The target was a bacterial RNA-binding S4 domain-containing protein.

Target sequence: MRLDKYLQVTGLIKRRALANEACKLGLVKVNGVAAKATREVGVDDVIDISLARREMSIKVLQLISGNSLKKTIRHEYFSVLKDVEKTVVDDFWQDNPDE

Starting nanobody binder, numbered sequentially along the chain: EVQLQASGGGLVQAGGSLRLSCAASGRTGDTATMAWFRQAPGKEREFVTAILLEFGILSYTDSVKGRFTISRDNAKNTVYLEMNSLKPEDTAVYYCATSDTPSKERARYLSVYNYWGQGTQVTVSS

Folding the sequences together gives this model.
């Protein structure tokens, strides 16, 4: 399963277009390395996600074959290693030097 | 389906400050980007700044960089534009806009924005 689809199906990122852009922006890492949206997700992969208000890390426990995953069974498919909530003030960008 | 209310404009002397507000209501669940544009008399509407809401990524046009700050209040679906060190050339109608497209690269283009506010006048006197 592609990384962008995995992020959307698990509900880690609510829309596939958002997941794709997060990968383009380098906000998603797989096993410590920034990953493209097309990267195939495997068992034991550690996925790090950096969002405006949230930093998350998960470990893939089993692969998903469907297009959706119920919230109540998510714990069977991945484990949450880190889930830290942040305030908007903590997201002071250096105004992206490459603007 | 998304309604935008821009406010906070006014008359200010050069070097002064203003804070604009843009409140979004309606079906805002798919909103990915909020932006400010401005239009001076006789000129085209131009990009000022944008924020990608899920990522907290900011973008500014060069002429306002370091003087203007975009921020948001998620609880109220509201973005703000803090304008400092205002210059007469900042005189314009300021429009807020939203897009469902989450693209940093495309955030400066008018065509990406689905919904627009009515605008608020900012006048900077010398």
């Amino acid at each position: 399963m592609r990384l962008d689809k995995y992020l959307q199906v698990t509900g880690l990122i609510k829309r596939r277009a958002l997941a794709n852009e997060a990968c383009k922006l380098g906000l998603v890492k797989v096993n410590g390395v920034a990953a493209k949206a097309t990267r195939e997700v495997g068992v034991d992969d550690v996925i790090d996600i950096s969002l405006a208000r949230r930093e998350m890390s998960i470990k893939v426990l089993q692969l998903i074959s469907g297009n959706s995953l119920k919230k109540t069974i998510r714990h069977e498919y991945f484990s949450v290693l880190k889930d830290v909530e942040k305030t908007v003030v903590d997201d002071f960008w250096q105004d992206n030097p490459d603007e | 389906e998304v309604q935008l209310q821009a406010s906070g404009g006014g008359l200010v002397q050069a070097g002064g400050s203003l804070r604009l507000s843009c409140a979004a209501s309606g079906r805002t669940g798919d909103t990915a980007t909020m932006a400010w544009f401005r239009q001076a008399p006789g000129k085209e509407r131009e990009f000022v700044t944008a924020i990608l809401l899920e990522f907290g990524i900011l973008s500014y046009t060069d002429s306002v960089k370091g003087r203007f700050t975009i921020s948001r209040d998620n609880a109220k679906n509201t973005v703000y534009l803090e304008m400092n060190s205002l210059k007469p050339e900042d005189t314009a109608v300021y429009y807020c806009a939203t897009s469902d497209t989450p693209s940093k690269e495309r955030a400066r283009y008018l065509s990406v924005y689905n919904y627009w506010g009515q605008g608020t006048q900012v006048t900077v006197s010398s």

All structures and binding outcomes described here were computed, not measured.

## Design 1: G29P + P102G

G29P + P102G was predicted to be severely damaging relative to the starting nanobody, which remained the parent. In the parent, G29 in CDR1 grazed target K14, and P102 in CDR3 lay against target A17 and L18. The variant could not be placed reliably on the target. Losing the proline ring may have removed a nonpolar contact and loosened CDR3, although stiffening CDR1 could also have contributed.

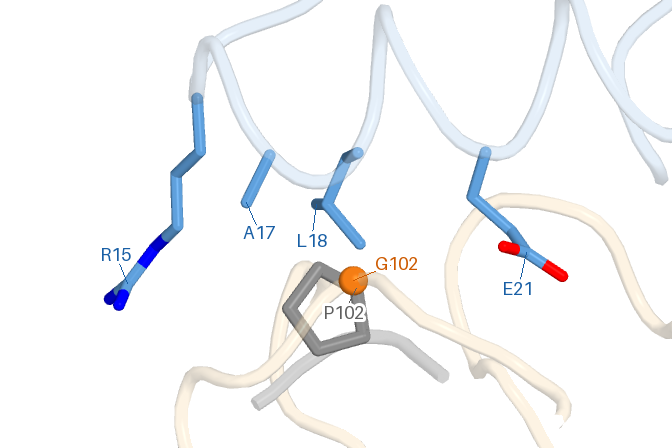
P102G near target R15, A17, L18 and E21, with the old side chain in gray, the new in orange and target residues in blue. In every panel, a dashed line is a polar contact in that particular model; a bond that most other predictions lack is treated as absent in the text.

## Design 2: L58W + D100P

L58W + D100P was inferior by the score and was dropped. L58 in CDR2 had rested against target W93, while D100 in CDR3 made a backbone hydrogen bond to target R15. No dependable binding mode emerged. Proline restricts the backbone and might have disturbed that bond, and tryptophan might have been too bulky.

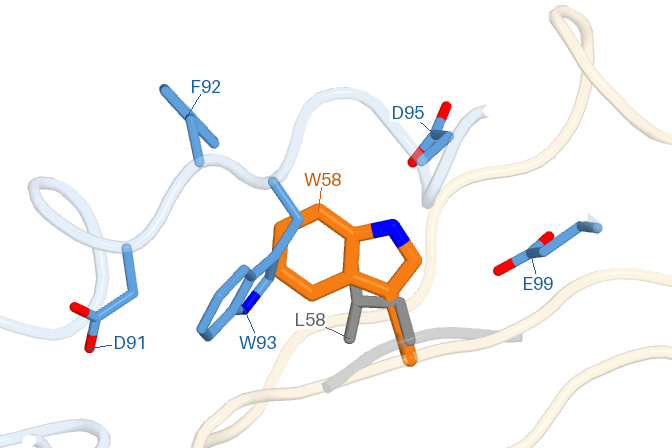
L58W overlaid on the parent's pose, near target D91, F92, W93 and D95.

## Design 3: A32K + L53F + L58V + S103N

These four edits were predicted to be strongly deleterious and were discarded. Binder A32 (CDR1), L53 (CDR2) and S103 (CDR3) had only brushed target R15, A52 and E21, respectively, and each became larger. L58V shortened the side chain touching target W93. The modelled complex was too uncertain to implicate any one edit.

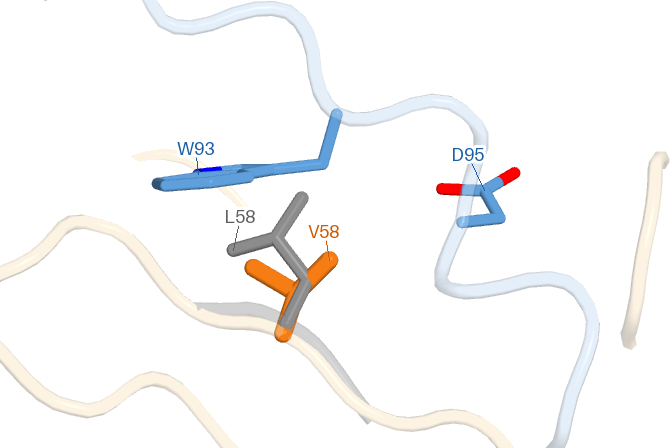
L58V overlaid on the parent's pose, near target W93 and D95.

## Design 4: L58R + K104Y

L58R + K104Y was predicted to be advantageous, and this design became the parent. Where L58 had touched target W93, R58 hydrogen-bonded to the backbone of target D91 and lay against F92. Arginine plausibly suited this acidic, aromatic stretch because it combines a long stem with a flat, positive hydrogen-bond donor. In CDR3, Y104 kept lysine's backbone hydrogen bond to target E21 and its contact with L25. Only position 58 changed partners, but the two effects were not separated.

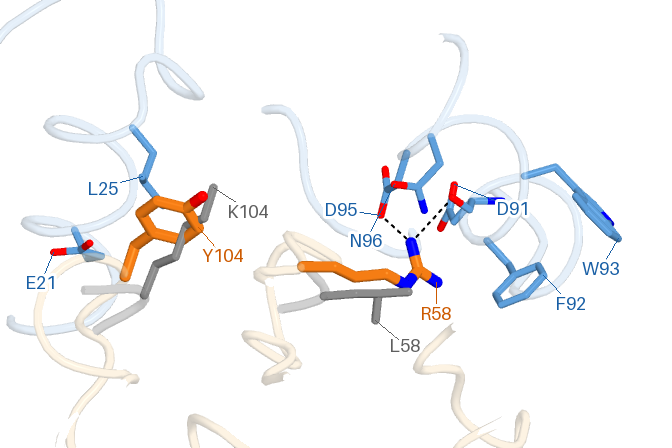
K104Y and L58R with target E21, L25, D91, F92 and W93.

## Design 5: G29E + G56P + R58K + S103F

This combination was far inferior by the score, so the parent was kept. In the parent, G29 made a backbone hydrogen bond to target K14, R58 engaged D91 and F92, and G56 (CDR2) and S103 lightly touched A52 and E21, respectively. The variant had no credible placement. Replacing two glycines may have excluded loop conformations needed for these contacts, among other possible causes.

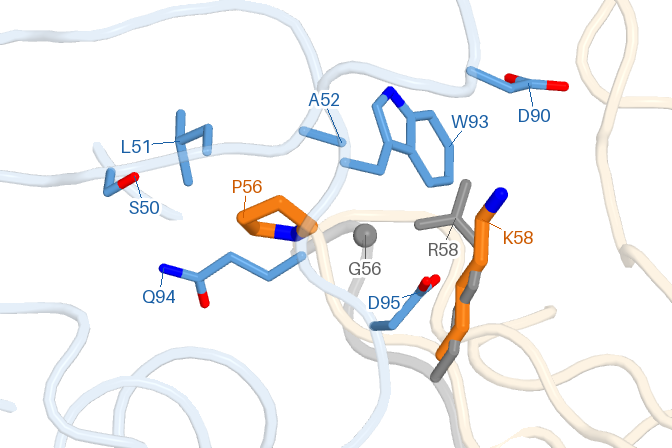
G56P and R58K near target L51, A52, D90 and W93.

## Design 6: A32F + I57L

A32F + I57L was predicted to be highly damaging and was rejected. A32 had skimmed target R15 and L18, whereas F32 sat firmly against L18. In CDR2, I57 had contacted target L25 and L27, but L57 reached only L25. The binder shifted, and its framework residue N74 gained a hydrogen bond to target R53. The contacts alone did not explain so large a decline.

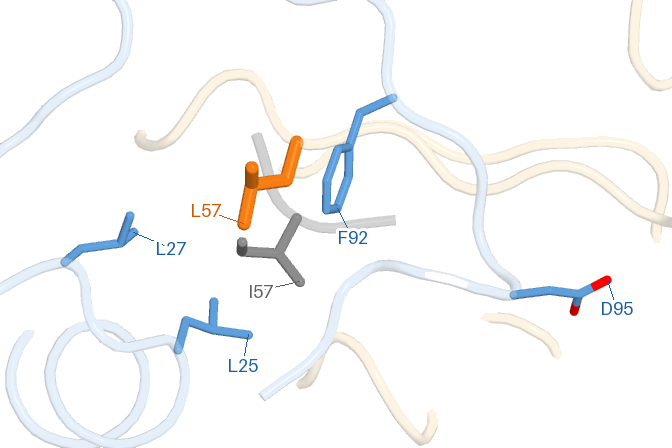
I57L with target L25, L27, F92 and D95.

## Design 7: A32K + R58S

A32K + R58S was predicted to be strongly deleterious, and neither edit was retained. No reliable complex was obtained. Serine was probably too short to replace the contacts of R58 with target D91 and F92. Lysine also put a positive charge where A32 had approached target R15 and L18, an unpromising match for a basic residue and a nonpolar one.

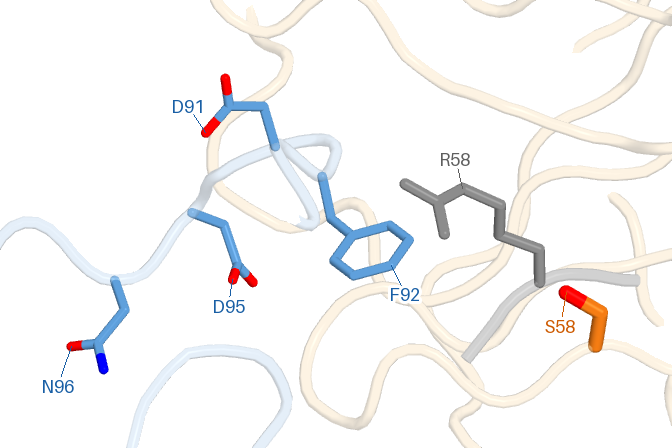
R58S near target D91, F92, D95 and N96.

## Design 8: Y104K + E105D

Y104K + E105D was inferior by the score, leaving the parent in place. The restored K104 made the same contacts as tyrosine, a backbone hydrogen bond to target E21 and a contact with L25. Its CDR3 neighbour E105 had grazed E21, whereas the shorter D105 made no lasting contact. Tyrosine may have covered L25 better, but E105D could equally have caused the decline.

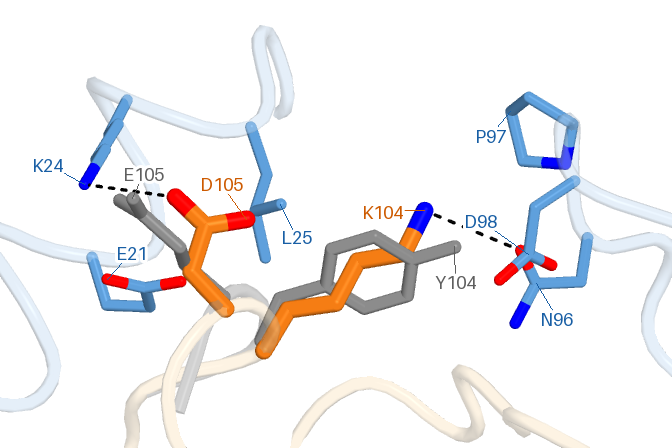
Y104K and E105D near target E21, K24 and L25.

## Design 9: R58H + S103A

R58H + S103A was predicted to be deleterious and was not kept. H58 lost arginine's contacts with target D91 and F92 and formed no stable replacement, while A103 brushed target E21 as serine had. The binder moved, so that its F55 exchanged target E21 for I13 and its P102 met E21. Histidine, being shorter and mostly uncharged, was the likelier cause.

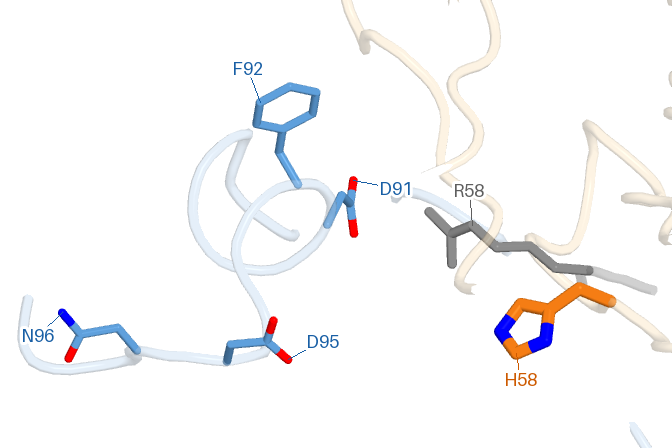
R58H near target D91, F92, D95 and N96.

## Design 10: L53F + F55H

L53F + F55H was far inferior by the score and was set aside. F55 in CDR2 had nestled among target L18, E21, A22, L25, L27 and L51, a largely nonpolar pocket, while binder L53 only skirted target A52. The variant's position on the target was unresolved. Polar histidine probably suited the pocket poorly, though the added bulk at 53 may also have interfered.

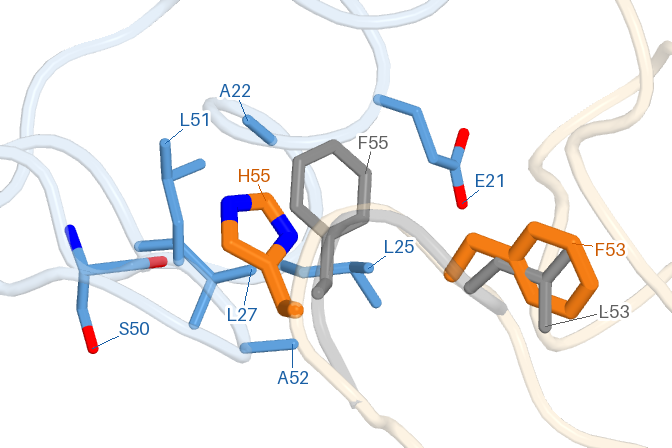
F55H and L53F overlaid on the parent's pose, with target A22, L25, L27, L51 and A52.

## Design 11: E54L + D100E

E54L + D100E was predicted to be beneficial and gave the new parent. E54 in CDR2 had contributed only a backbone-to-backbone hydrogen bond with target A52. L54 kept it and added contacts with target L18 and L51, apparently extending the nonpolar cluster around binder F55. E100 preserved the backbone hydrogen bond to target R15. The pose shifted, and binder D30 in CDR1 gained a salt bridge with target K14. Leucine offered the clearest explanation, although it was not tested alone.

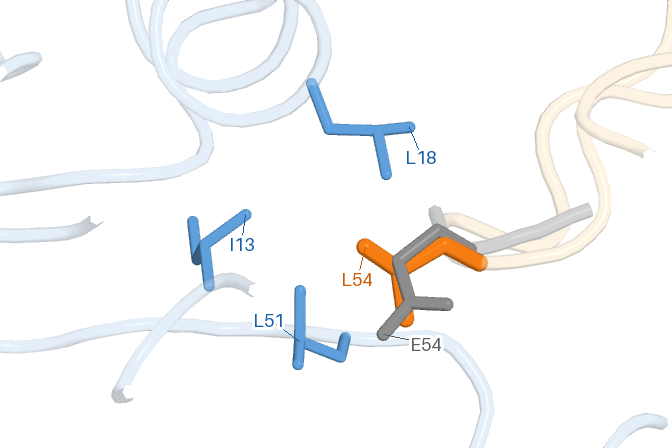
E54L with target I13, L18 and L51.

## Design 12: G29D + I57V + A107V + Y109R

This set was superior by the score, and all four edits passed into the parent. D29 lost glycine's faint contact with target K14. V57 only grazed target L25, D95 and P97, where isoleucine had pressed against L25 and L27. CDR3 positions 107 and 109 had no persistent target contact before or after. The binder resettled, gaining a backbone hydrogen bond from D30 to target R15 and a hydrogen bond from N74 to target R53. The edited residues' own contacts did not explain the gain, which may have been indirect.

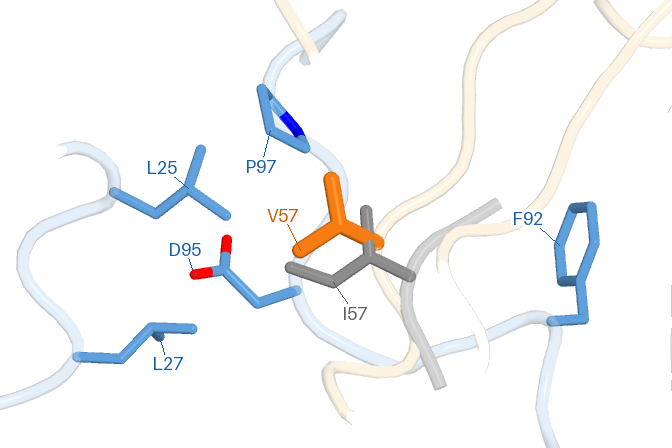
I57V with target L25, L27, D95 and P97.

## Design 13: L54E + R58K

L54E + R58K was predicted to be severely damaging and was rejected. E54 retained the backbone bond with target A52 but gave up leucine's contacts with L18 and L51. R58 had by now formed a salt bridge with target D91, whereas K58 lay against W93 in a shifted pose. Positive charge alone thus did not preserve the bridge, and either loss could have mattered.

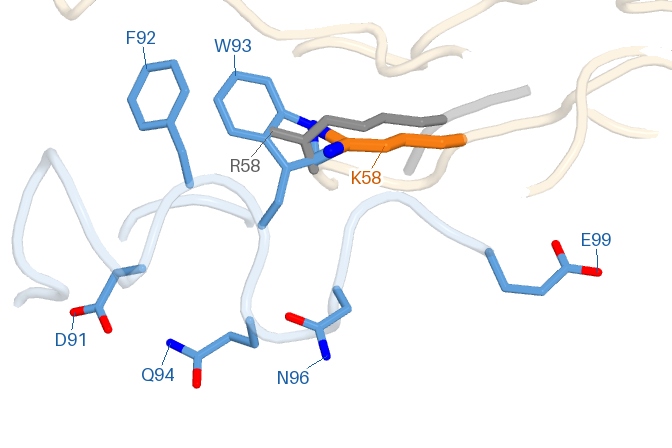
R58K near target D91, F92, W93 and Q94.

## Design 14: F55I + S103I

F55I + S103I was far inferior by the score, and the parent stood. The variant could not be positioned with confidence. Isoleucine, although hydrophobic, may have been unable to fill the pocket that F55 occupied between target L18, A22, L25, L27 and L51. I103 also placed a larger nonpolar group where serine had just reached the charged target E21.

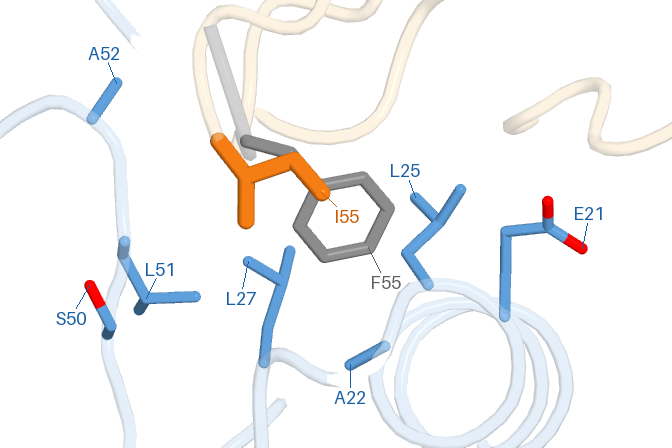
F55I overlaid on the parent's pose, with target E21, A22, L25, L27 and L51.

## Design 15: A32I + L52R + F55M + S59R

These edits were predicted to be highly deleterious and were discarded. M55 kept phenylalanine's contacts with target E21, A22, L27 and L51 but lost L18 and L25. The other three positions had been marginal and now engaged the target: I32 met L18, and in CDR2, R52 formed a salt bridge with E21 and R59 met N96. The binder shifted, bringing V57 against target L25 and Y104 against E21, but breaking the hydrogen bonds from D30 and E100 to target R15 and from N74 to R53. The new contacts apparently did not offset these losses.

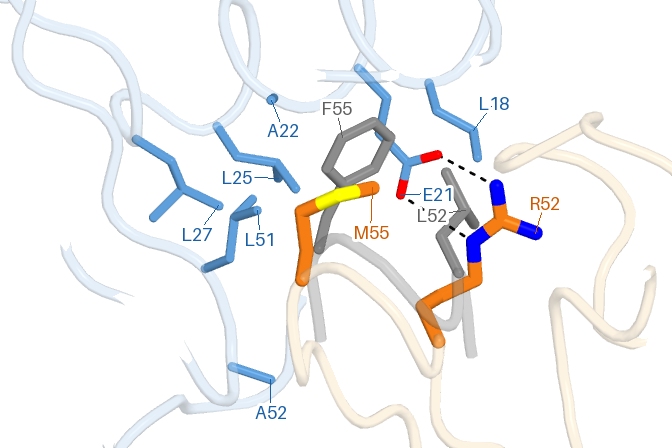
F55M and L52R with target L18, E21, A22, L25, L27 and L51.

## Design 16: L54I + S59Y

L54I + S59Y was predicted to be strongly damaging and was not adopted. I54 still touched target L18 and kept the backbone bond with A52, but no longer reached L51. Y59 brushed target L25 and Q94 where serine had brushed D98. Branching close to the backbone may have suited position 54 less well than leucine's shape, though tyrosine could have shared responsibility.

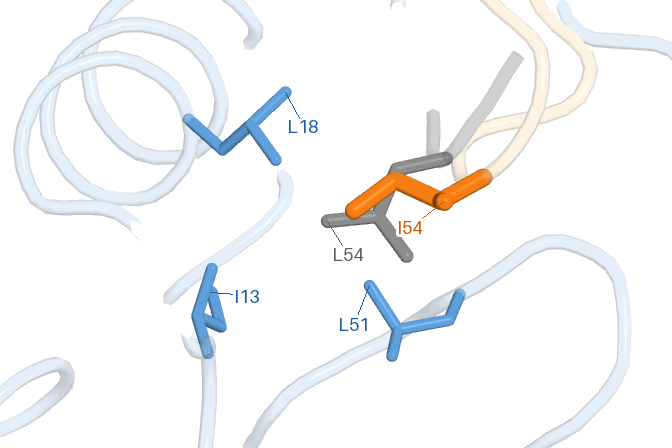
L54I with target I13, L18 and L51.

## Design 17: L54V + F55Y

L54V + F55Y was far inferior by the score and was rejected. V54 kept only the backbone bond with target A52. Y55 preserved most of phenylalanine's contacts and added hydrogen bonds to target E21 and the backbones of L18 and A52, but lost L51. In the shifted pose, V57 met target L27, Y104 lay against E21, and S103 made a backbone hydrogen bond to E21. Neither edited residue now touched L51, suggesting that extra hydrogen bonds could not replace nonpolar packing there.

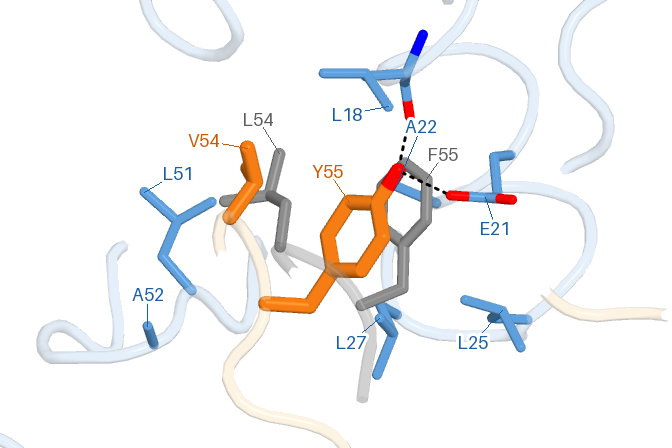
F55Y and L54V with target L18, E21, A22, L25, L27, L51 and A52.

## Final design and target preferences

Design 12 was the best overall. It carried G29D + E54L + I57V + L58R + D100E + K104Y + A107V + Y109R, was far superior to the start by the score, and had a confidently predicted interface.

Final sequence: EVQLQASGGGLVQAGGSLRLSCAASGRTDDTATMAWFRQAPGKEREFVTAILLLFGVRSYTDSVKGRFTISRDNAKNTVYLEMNSLKPEDTAVYYCATSETPSYERVRRLSVYNYWGQGTQVTVSS

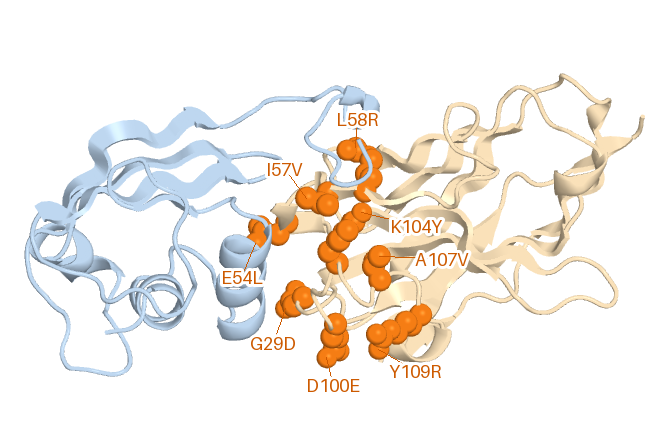
The whole final complex, with the target in pale blue, the binder in pale orange and side chains that differ from the start as orange spheres.

Because edits always came in groups, preferences at single positions remained inferences. The predictions favored a hydrophobic CDR2 tip, with phenylalanine at 55 in the pocket lined by target L18, A22, L25, L27 and L51, and leucine at 54 touching L18 and L51 while its backbone paired with A52. Along the same helical face, binder P102 covered target A17 and L18, and Y104 met L25 and made a backbone hydrogen bond to E21.

Around this core, the predictions favored arginine toward the target's acidic tail, where R58 formed a salt bridge with D91 and R108 in CDR3 with D98. Binder D30 and E100 held target R15 through backbone hydrogen bonds, so loop geometry probably mattered there. The framework also contributed, with K65, T69, R72 and N74 contacting target D98, F92, D91 and R53, respectively.

The predictions disfavored every design that replaced F55, L54 or R58, even conservatively, as well as those that enlarged binder positions 32, 53, 59 or 103, introduced proline into the loops or removed P102. New peripheral contacts did not rescue designs that disturbed the hydrophobic core.